# An antibody interface on sarcosine oxidase subunit gamma

The target is the gamma subunit of sarcosine oxidase from Alphaproteobacteria, or possibly one domain of it. The binding site spans two helical stretches and the neighboring strands and loops, mixing charged side chains with hydrophobic patches.

Target sequence: MGSACVFDKPERLSALSGVIEPGTFGRKITGGPGITLRERPNLSIIQVAAYADTAEETGAVIQDLIGVLPPPEPNRSIMVDSIQICWIAPHKWWIIETDQRHGAEFIAGHLGNGAAVTSQGHGRSCIRLSGPSARDLLPKGCTLDFHPSRFSAGHCAQTSLGHSNALINCIDDEPIFDLYVFRSYAVSFWEWIADAAGEFGYQVSSSPEHG

The binder is an antibody Fv that starts as: VH: QVQLVQSGAEVKKPGSSVKVSCKASGYKFKARLMHWVRQAPGQGLEWIGYIRPGFGVTEYNQKFKDKATITADESTNTAYMELSSLRSEDTAVYYCARLNLLDDYWGQGTLVTVSS VL: DIQMTQSPSTLSASVGDRVTITCSASSSIDSVHWYQQKPGKAPKLLIYTTSKLQSGVPARFSGSGSGTEFTLTISSLQPDDFATYYCHQSNSLPYTFGQGTKVEVK

Folding the sequences together gives this model.
């Protein structure tokens, strides 16, 4: 018995193709670099926008289809396996996956007129920021308080970071942050974060083709 | 408390049909998928399909597409699965279930026996 | 369709034994779920998302794996653990189960 649906997705170059060079850069730090940077290319990002009176039902549908309940509280996120769901506005979430389980049309079909479902991944670039100095780097371009008591795993925020609008998601308290910017700003954002990371020493890791 | 209560065992002749019910309580029936799974005697589990009761959206395993029809009645919080053109190999226990990461609830099973 | 193949099909063991059951997927998937079923009863979820224990499941149960290979381990088999175990994938339609592994008294 065959699969119900197969998507052929054209391979495309990341906006950062030819810009990101793996290696160790910046200041030499005893114990190794304070920062690790990695691109997460070709992510599936699906935006789900419900109404106030459909949000609970929409969340239940997502849980049934994806296995993860979208967080109802503002500026919260959740990660289960390779799936992240970020609250981005009242009754609006991003479902972020390295390998898409269901496309936007399939999810929309289960929600009817109760929510709008759109694909966002083609217009976004993601940089994973980690390392012991990550919480010292972020304030160089952002006014949010990144102290672990104020911004920890499961917190996310949309704000300016450097000279770009970004969604910042803290996925682990080591820490690990995923930083999402518009594709058109990806090169300038990379240049900013690499420069900001210089004082801490940074490693650029090789990226998988997806995620 | 979530409960899924299925209709009783059925004995049917080949060529007939049967409709198994699954009455749900303790949650918002309209909002959640209801799955059907079968288990032939001495055999493993096979996923048949599911329904989203609120809109009647269904998905079926291709193997069962021409055998099973899954429906729901929101006014009674009851899911149904109708099996048509019954044959002896359709003899199995049929379960309704909620299958997701945090909620695992199964009906008690309905034995459908097809014999002459 | 993603086929889920369990090994072994039947396993004889004694109380206290370490039991390992494997599940192979015909193509790469993110995760599997593990169910326990006793005769005459509905299946019961033990492990979800490869390694996370369902509420009320004893710590002797654990799961691991990635890609196409996944395992369920019972660290010290108890009398209540003689049952049939199924792996399950819900990553792509149609959803599928492994054929089952019966753990029986040696």
């Amino acid at each position: 018995m065959g699969s119900a649906c197969v998507f052929d997705k054209p391979e495309r170059l990341s906006a950062l193709s030819g810009v990101i060079e793996p290696g160790t850069f910046g200041r030499k730090i005893t114990g190794g670099p304070g920062i690790t940077l990695r691109e997460r290319p070709n992510l599936s990002i699906i935006q789900v926008a419900a109404y106030a009176d459909t949000a609970e039902e929409t969340g239940a549908v997502i849980q049934d289809l994806i296995g993860v309940l979208p967080p109802p509280e503002p500026n919260r996120s959740i990660m289960v396996d390779s799936i992240q769901i970020c609250w981005i506005a009242p009754h609006k979430w991003w479902i972020i996956e390295t390998d898409q389980r269901h496309g936007a049309e399939f999810i929309a079909g289960h929600l009817g007129n109760g929510a709008a479902v759109t694909s966002q991944g083609h217009g976004r670039s993601c940089i994973r920021l980690s390392g012991p100095s990550a919480r010292d780097l972020l304030p160089k371009g952002c006014t949010l308080d990144f102290h672990p008591s104020r911004f920890s795993a499961g917190h996310c925020a949309q704000t300016s970071l450097g000279h770009s609008n970004a969604l910042i998601n803290c996925i682990d308290d080591e820490p690990i942050f995923d930083l999402y910017v518009f594709r058109s700003y990806a090169v300038s954002f990379w240049e900013w974060i690499a420069d900001a990371a210089g004082e801490f020493g940074y490693q650029v890791s090789s990226s998988p083709e997806h995620g | 408390q979530v409960q899924l209560v299925q209709s009783g065992a059925e004995v049917k002749k080949p060529g007939s049909s049967v409709k198994v019910s699954c009455k749900a309580s303790g949650y918002k029936f309209k909002a959640r998928l209801m799955h059907w799974v079968r288990q032939a005697p001495g055999q493993g589990l096979e996923w048949i399909g599911y329904i989203r009761p609120g809109f009647g959206v269904t998905e079926y395993n291709q193997k069962f597409k021409d055998k099973a029809t899954i429906t729901a009645d929101e006014s009674t919080n009851t899911a149904y699965m109708e099996l048509s053109s019954l044959r002896s190999e359709d003899t199995a226990v049929y379960y309704c279930a909620r299958l997701n990461l945090l909620d695992d609830y199964w009906g008690q099973g309905t034995l459908v026996t097809v014999s002459s | 369709d993603i086929q889920m193949t369990q090994s072994p099909s039947t396993l004889s063991a004694s109380v206290g034994d370490r039991v390992t059951i494997t599940c192979s997927a015909s193509s790469s998937i993110d995760s599997v779920h593990w169910y326990q079923q006793k005769p005459g009863k509905a299946p019961k979820l033990l492990i979800y998302t490869t390694s996370k224990l369902q509420s009320g499941v004893p710590a002797r149960f654990s799961g691991s794996g990635s890609g196409t290979e996944f395992t369920l381990t019972i660290s010290s088999l108890q009398p209540d653990d003689f049952a049939t175990y199924y792996c399950h994938q819900s990553n792509s339609l149609p959803y599928t189960f492994g054929q089952g592994t019966k753990v029986e008294v040696k």

Residues are numbered sequentially along each chain, not by an antibody convention. All structures and effects described here are computed predictions, assessed at the interface, rather than measurements. Each mutant is made from the template, the best design so far, and compared with it.

## Heavy-chain loops along the target's helices

Predicted affinity after heavy-chain Arg32Asn is greatly reduced. In the template, this CDR-H1 arginine rests against target Ala60, hydrogen-bonds to Gln63 and forms a salt bridge with Asp64. Asparagine is shorter and neutral, so it probably lacks both the reach and the charge to hold this helix. The mutant cannot be placed reliably on the target.

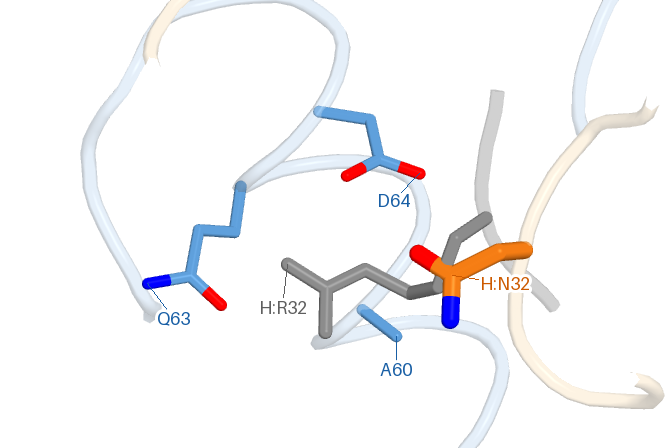
Heavy-chain Arg32Asn beside target Ala60, Gln63 and Asp64, with the old side chain gray, the new one orange and target residues blue. Each close-up shows one of several predicted models, with close polar atoms joined by dashes; a bond that most other predictions lack is treated as absent in the text.

If the binder acquires heavy-chain Leu33Asn, the complex is expected to be far less stable. Leu33 lies against target Asp64 and hydrogen-bonds to it through its own backbone. Asparagine could still offer that backbone bond, which suggests that leucine's nonpolar bulk matters for packing or loop shape. The mutant's binding geometry is too uncertain to confirm this.

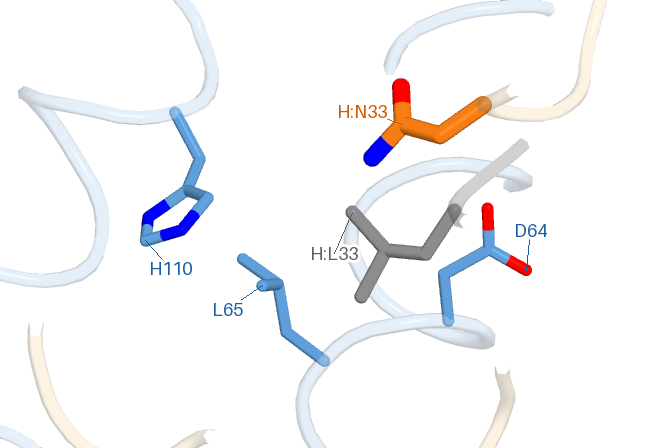
Heavy-chain Leu33Asn with target Asp64, Leu65 and His110.

The mutant with heavy-chain Leu101Asn is predicted to bind more strongly than the template. The CDR-H3 leucine only packs against target Gly67, whereas asparagine keeps that contact and adds a hydrogen bond to the glycine's backbone. An amide plausibly suits the accessible backbone here. Nearby, heavy-chain Asn100 moves its hydrogen bond to the backbone of target Asp64, and heavy-chain Asp103 comes close to that residue's like charge. This mutant becomes the template.

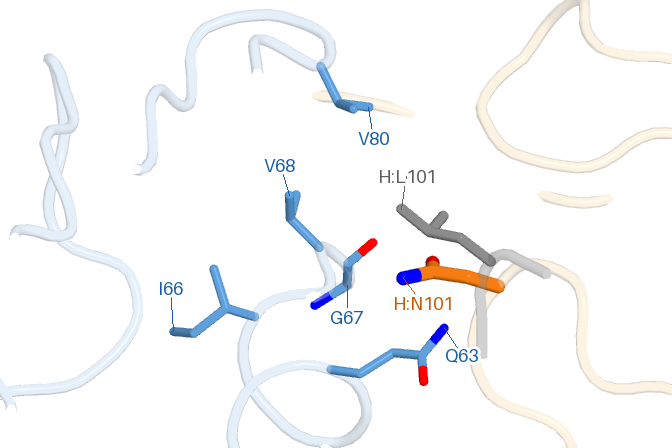
Heavy-chain Leu101Asn near target Gln63, Ile66 and Gly67.

Modelled affinity following heavy-chain Leu33Lys and Phe55Asn turns out much lower. Leu33 sits against target Asp64, while Phe55 in CDR-H2 covers target Leu111 and Gly112. Lysine might seem a natural partner for aspartate, but no dependable pose emerges. Both substitutions replace hydrophobic side chains with polar ones, and either could be responsible.

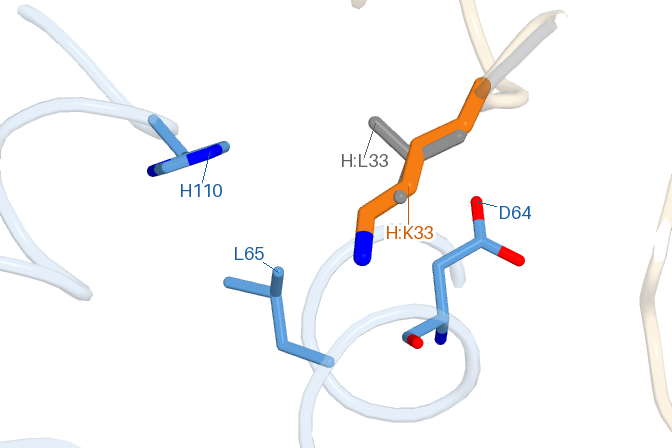
Heavy-chain Leu33Lys, laid onto the template's pose, with target Asp64, Leu65 and His110.

Computed affinity after heavy-chain Lys28Arg and Asp103Glu is essentially unchanged. Position 28 trades a salt bridge with target Glu56 for one with Glu57. Heavy-chain Glu103 makes no persistent contact, removing the like-charge approach to target Asp64, but heavy-chain Asn100 loses its bond to that residue's backbone. Gains and losses may cancel, and neither substitution is kept.

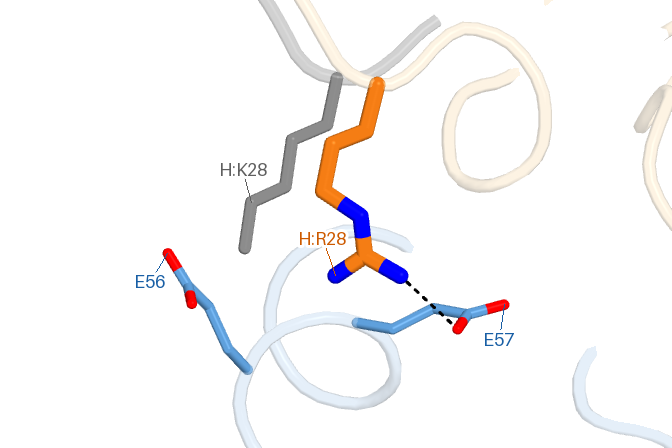
Heavy-chain Lys28Arg with target Glu56 and Glu57.

## The arginines of CDR-H1 and CDR-H2

With heavy-chain Arg32Asn and Arg52Ile, the complex is predicted to be much less stable. In the template, Arg32 pairs with target Asp64, while Arg52 lies against target Val61 and His110 and hydrogen-bonds to the histidine's backbone. Isoleucine's side chain cannot make that bond, and the mutant's position is unresolved. Since Arg32Asn is already damaging alone, the cost of Arg52Ile is unknown.

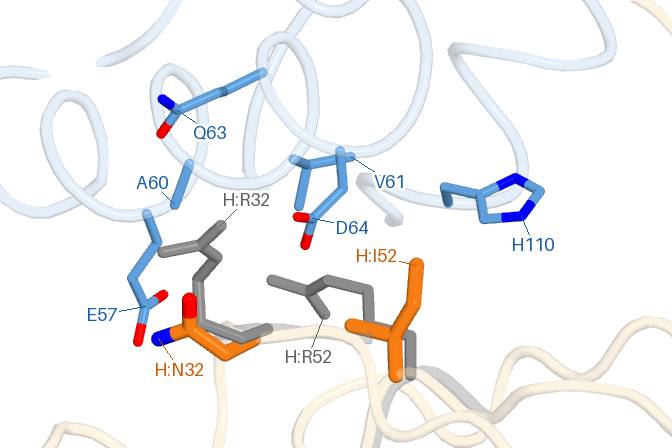
Heavy-chain Arg32Asn and Arg52Ile, laid onto the template's pose, near target Val61, Asp64 and His110.

A binder carrying heavy-chain Arg32Ser is expected to bind far more weakly than the template. Serine can hydrogen-bond, but it cannot replace the salt bridge to target Asp64, and no convincing bound arrangement appears. As with asparagine, polarity alone seems insufficient.

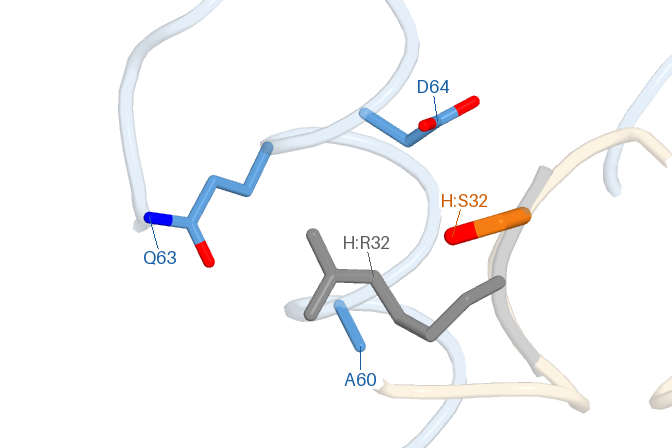
Heavy-chain Arg32Ser with target Ala60, Gln63 and Asp64.

Predicted affinity following heavy-chain Arg32Tyr and Arg52Tyr turns out far lower. Tyrosines offer bulk in place of the arginines facing target Asp64 and His110, but they bring no positive charge to the acidic helix. That is a plausible cause, although the pose is uncertain and the two effects cannot be separated. The template keeps both arginines.

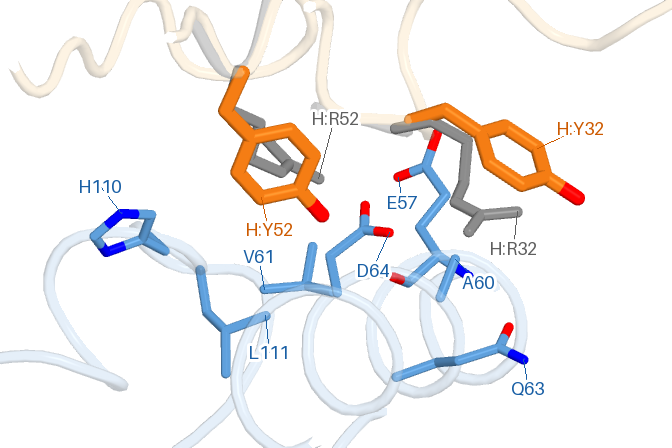
Heavy-chain Arg32Tyr and Arg52Tyr, laid onto the template's pose, near target Glu57, Val61, Asp64 and His110.

## CDR-L1 and the heavy-chain loops

Modelled affinity after heavy-chain Lys30Asn and light-chain Ser31Tyr is improved. Heavy-chain position 30 only grazes target Glu57, before and after. Light-chain Ser31 scarcely reaches target Asp81, but tyrosine packs against target Val80 and hydrogen-bonds to the backbone of Ile66, a setting suited to a ring tipped with a hydroxyl.

The pose also shifts. The backbone of light-chain Ser28 now bonds to target Arg101, and light-chain Asp30 meets target Asp81 despite their like charges. Heavy-chain Lys28 loses its salt bridge, heavy-chain Arg52 stops packing against target His110, and heavy-chain Asp103 leaves target Asp64. The tyrosine looks the likelier source of the gain, but neither substitution is tested alone. Both enter the template.

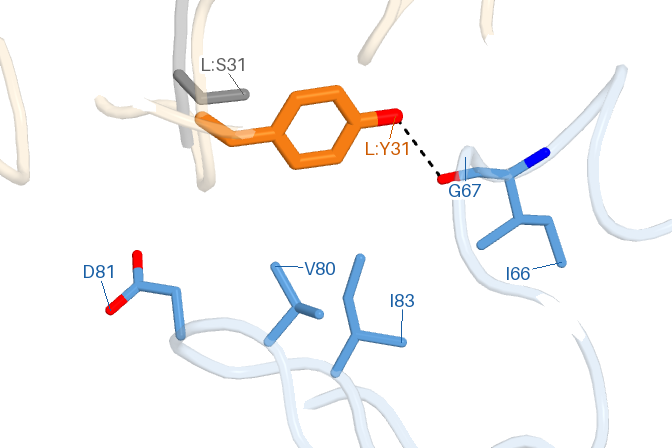
Light-chain Ser31Tyr near target Ile66, Val80 and Asp81.

If the binder acquires heavy-chain Leu33Pro, the complex is expected to be far less stable. Leucine's packing and backbone bond with target Asp64 disappear, and the binder adopts a different pose, with the proline against target Glu21 and Phe25. Proline lacks a backbone amide hydrogen and restricts loop geometry, either of which could undo the original arrangement.

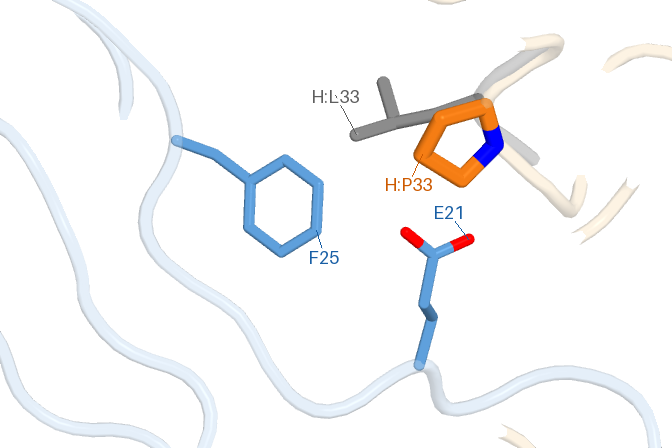
Heavy-chain Leu33Pro with target Glu21 and Phe25, the old binder laid onto the new pose.

The mutant with light-chain Asp30Lys is predicted to bind more weakly than the template. Asp30 sits near the acidic target residues Asp81 and Glu97, yet it hydrogen-bonds to the side chain and backbone of target Ser82 and forms a salt bridge with target Arg101. Lysine gains salt bridges to target Glu97 and Asp99, but loses the Ser82 backbone bond and puts a positive charge beside Arg101. Light-chain Ser28 and Asn91 also lose contacts with that arginine, although light-chain Tyr31 gains a bond to it. Complementing Arg101 appears to matter more than pairing with the acids, and Asp30 stays.

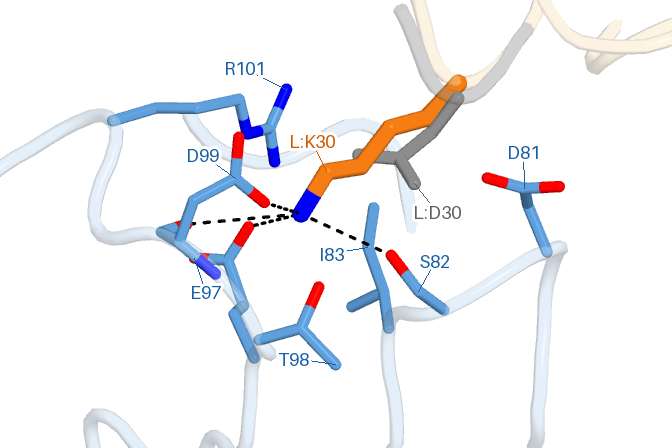
Light-chain Asp30Lys among target Asp81, Ser82, Glu97, Asp99 and Arg101.

Computed affinity following heavy-chain Arg32His turns out much lower. The arginine rests on target Ala60 and pairs with Asp64, whereas the mutant has no well-defined placement. Histidine is shorter and mostly uncharged at neutral pH, which again points to a need for reach and positive charge.

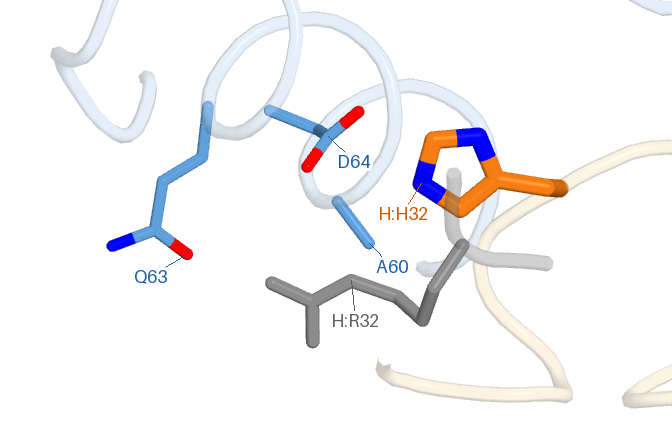
Heavy-chain Arg32His with target Ala60, Gln63 and Asp64.

Predicted affinity after light-chain Ser28Asp and Tyr31Asp is sharply reduced. Position 28 loses its backbone bond to target Arg101. Position 31 gives up target Ile66 and Val80 and places a negative charge near Asp81. Light-chain Asp30 also loses its bond to the backbone of target Ser82, and a restored salt bridge between heavy-chain Lys28 and target Glu56 does not compensate. Lost contacts and repulsion probably both contribute, though each substitution's share is unknown.

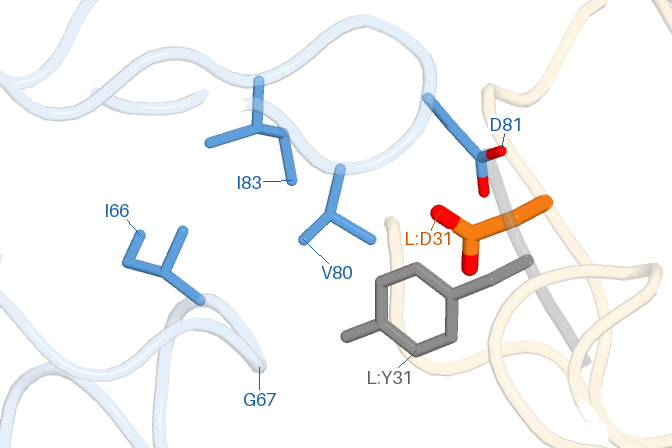
Light-chain Tyr31Asp near target Ile66, Val80 and Asp81.

With heavy-chain Ala31Tyr and Tyr50Arg, the modelled complex is far less stable. In the template, Ala31 touches target Glu57, while Tyr50 packs against and hydrogen-bonds to target His110. Crowding at the first position or loss of the ring at the second could be responsible, but without a trustworthy pose the contacts cannot say.

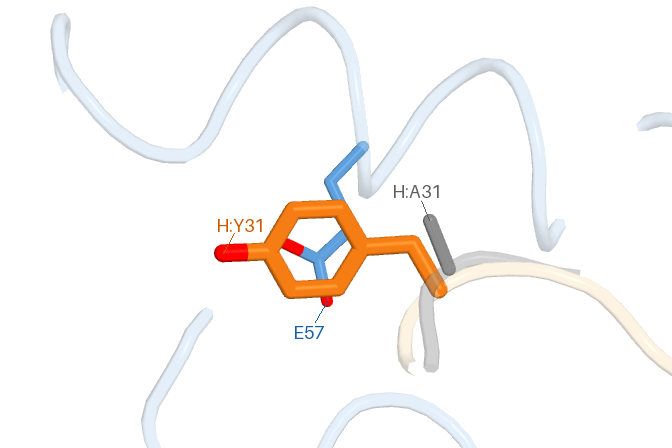
Heavy-chain Ala31Tyr, laid onto the template's pose, beside target Glu57.

## The whole interface

The best design carries heavy-chain Lys30Asn and Leu101Asn with light-chain Ser31Tyr. Its interface is modelled with confidence, and it is predicted to bind far better than the starting antibody.

Final sequence: VH: QVQLVQSGAEVKKPGSSVKVSCKASGYKFNARLMHWVRQAPGQGLEWIGYIRPGFGVTEYNQKFKDKATITADESTNTAYMELSSLRSEDTAVYYCARLNNLDDYWGQGTLVTVSS VL: DIQMTQSPSTLSASVGDRVTITCSASSSIDYVHWYQQKPGKAPKLLIYTTSKLQSGVPARFSGSGSGTEFTLTISSLQPDDFATYYCHQSNSLPYTFGQGTKVEVK

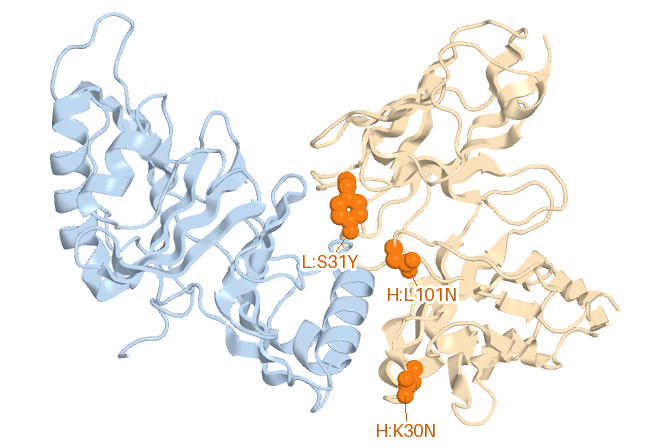
The final complex, with the target pale blue, the binder pale orange and side chains that differ from the start as orange spheres.

On the heavy chain, the predictions favor a long, positive side chain at position 32 and leucine at 33, both engaging target Asp64. Heavy-chain Tyr50, Arg52 and Phe55 supply hydrogen bonds and aromatic packing around target His110 to Gly112, although none is tested alone. Asparagine is preferred to leucine at heavy-chain 101, even though its contact with target Gly67 is not evident in the final model.

On the light chain, they favor an acid at position 30, facing target Ser82 and Arg101, and probably a tyrosine at 31, reaching target Val80 and the Ile66 backbone. They argue against neutral replacements for heavy-chain Arg32, polar residues or proline at heavy-chain 33, charge reversal at light-chain 30, and acids added together at light-chain 28 and 31.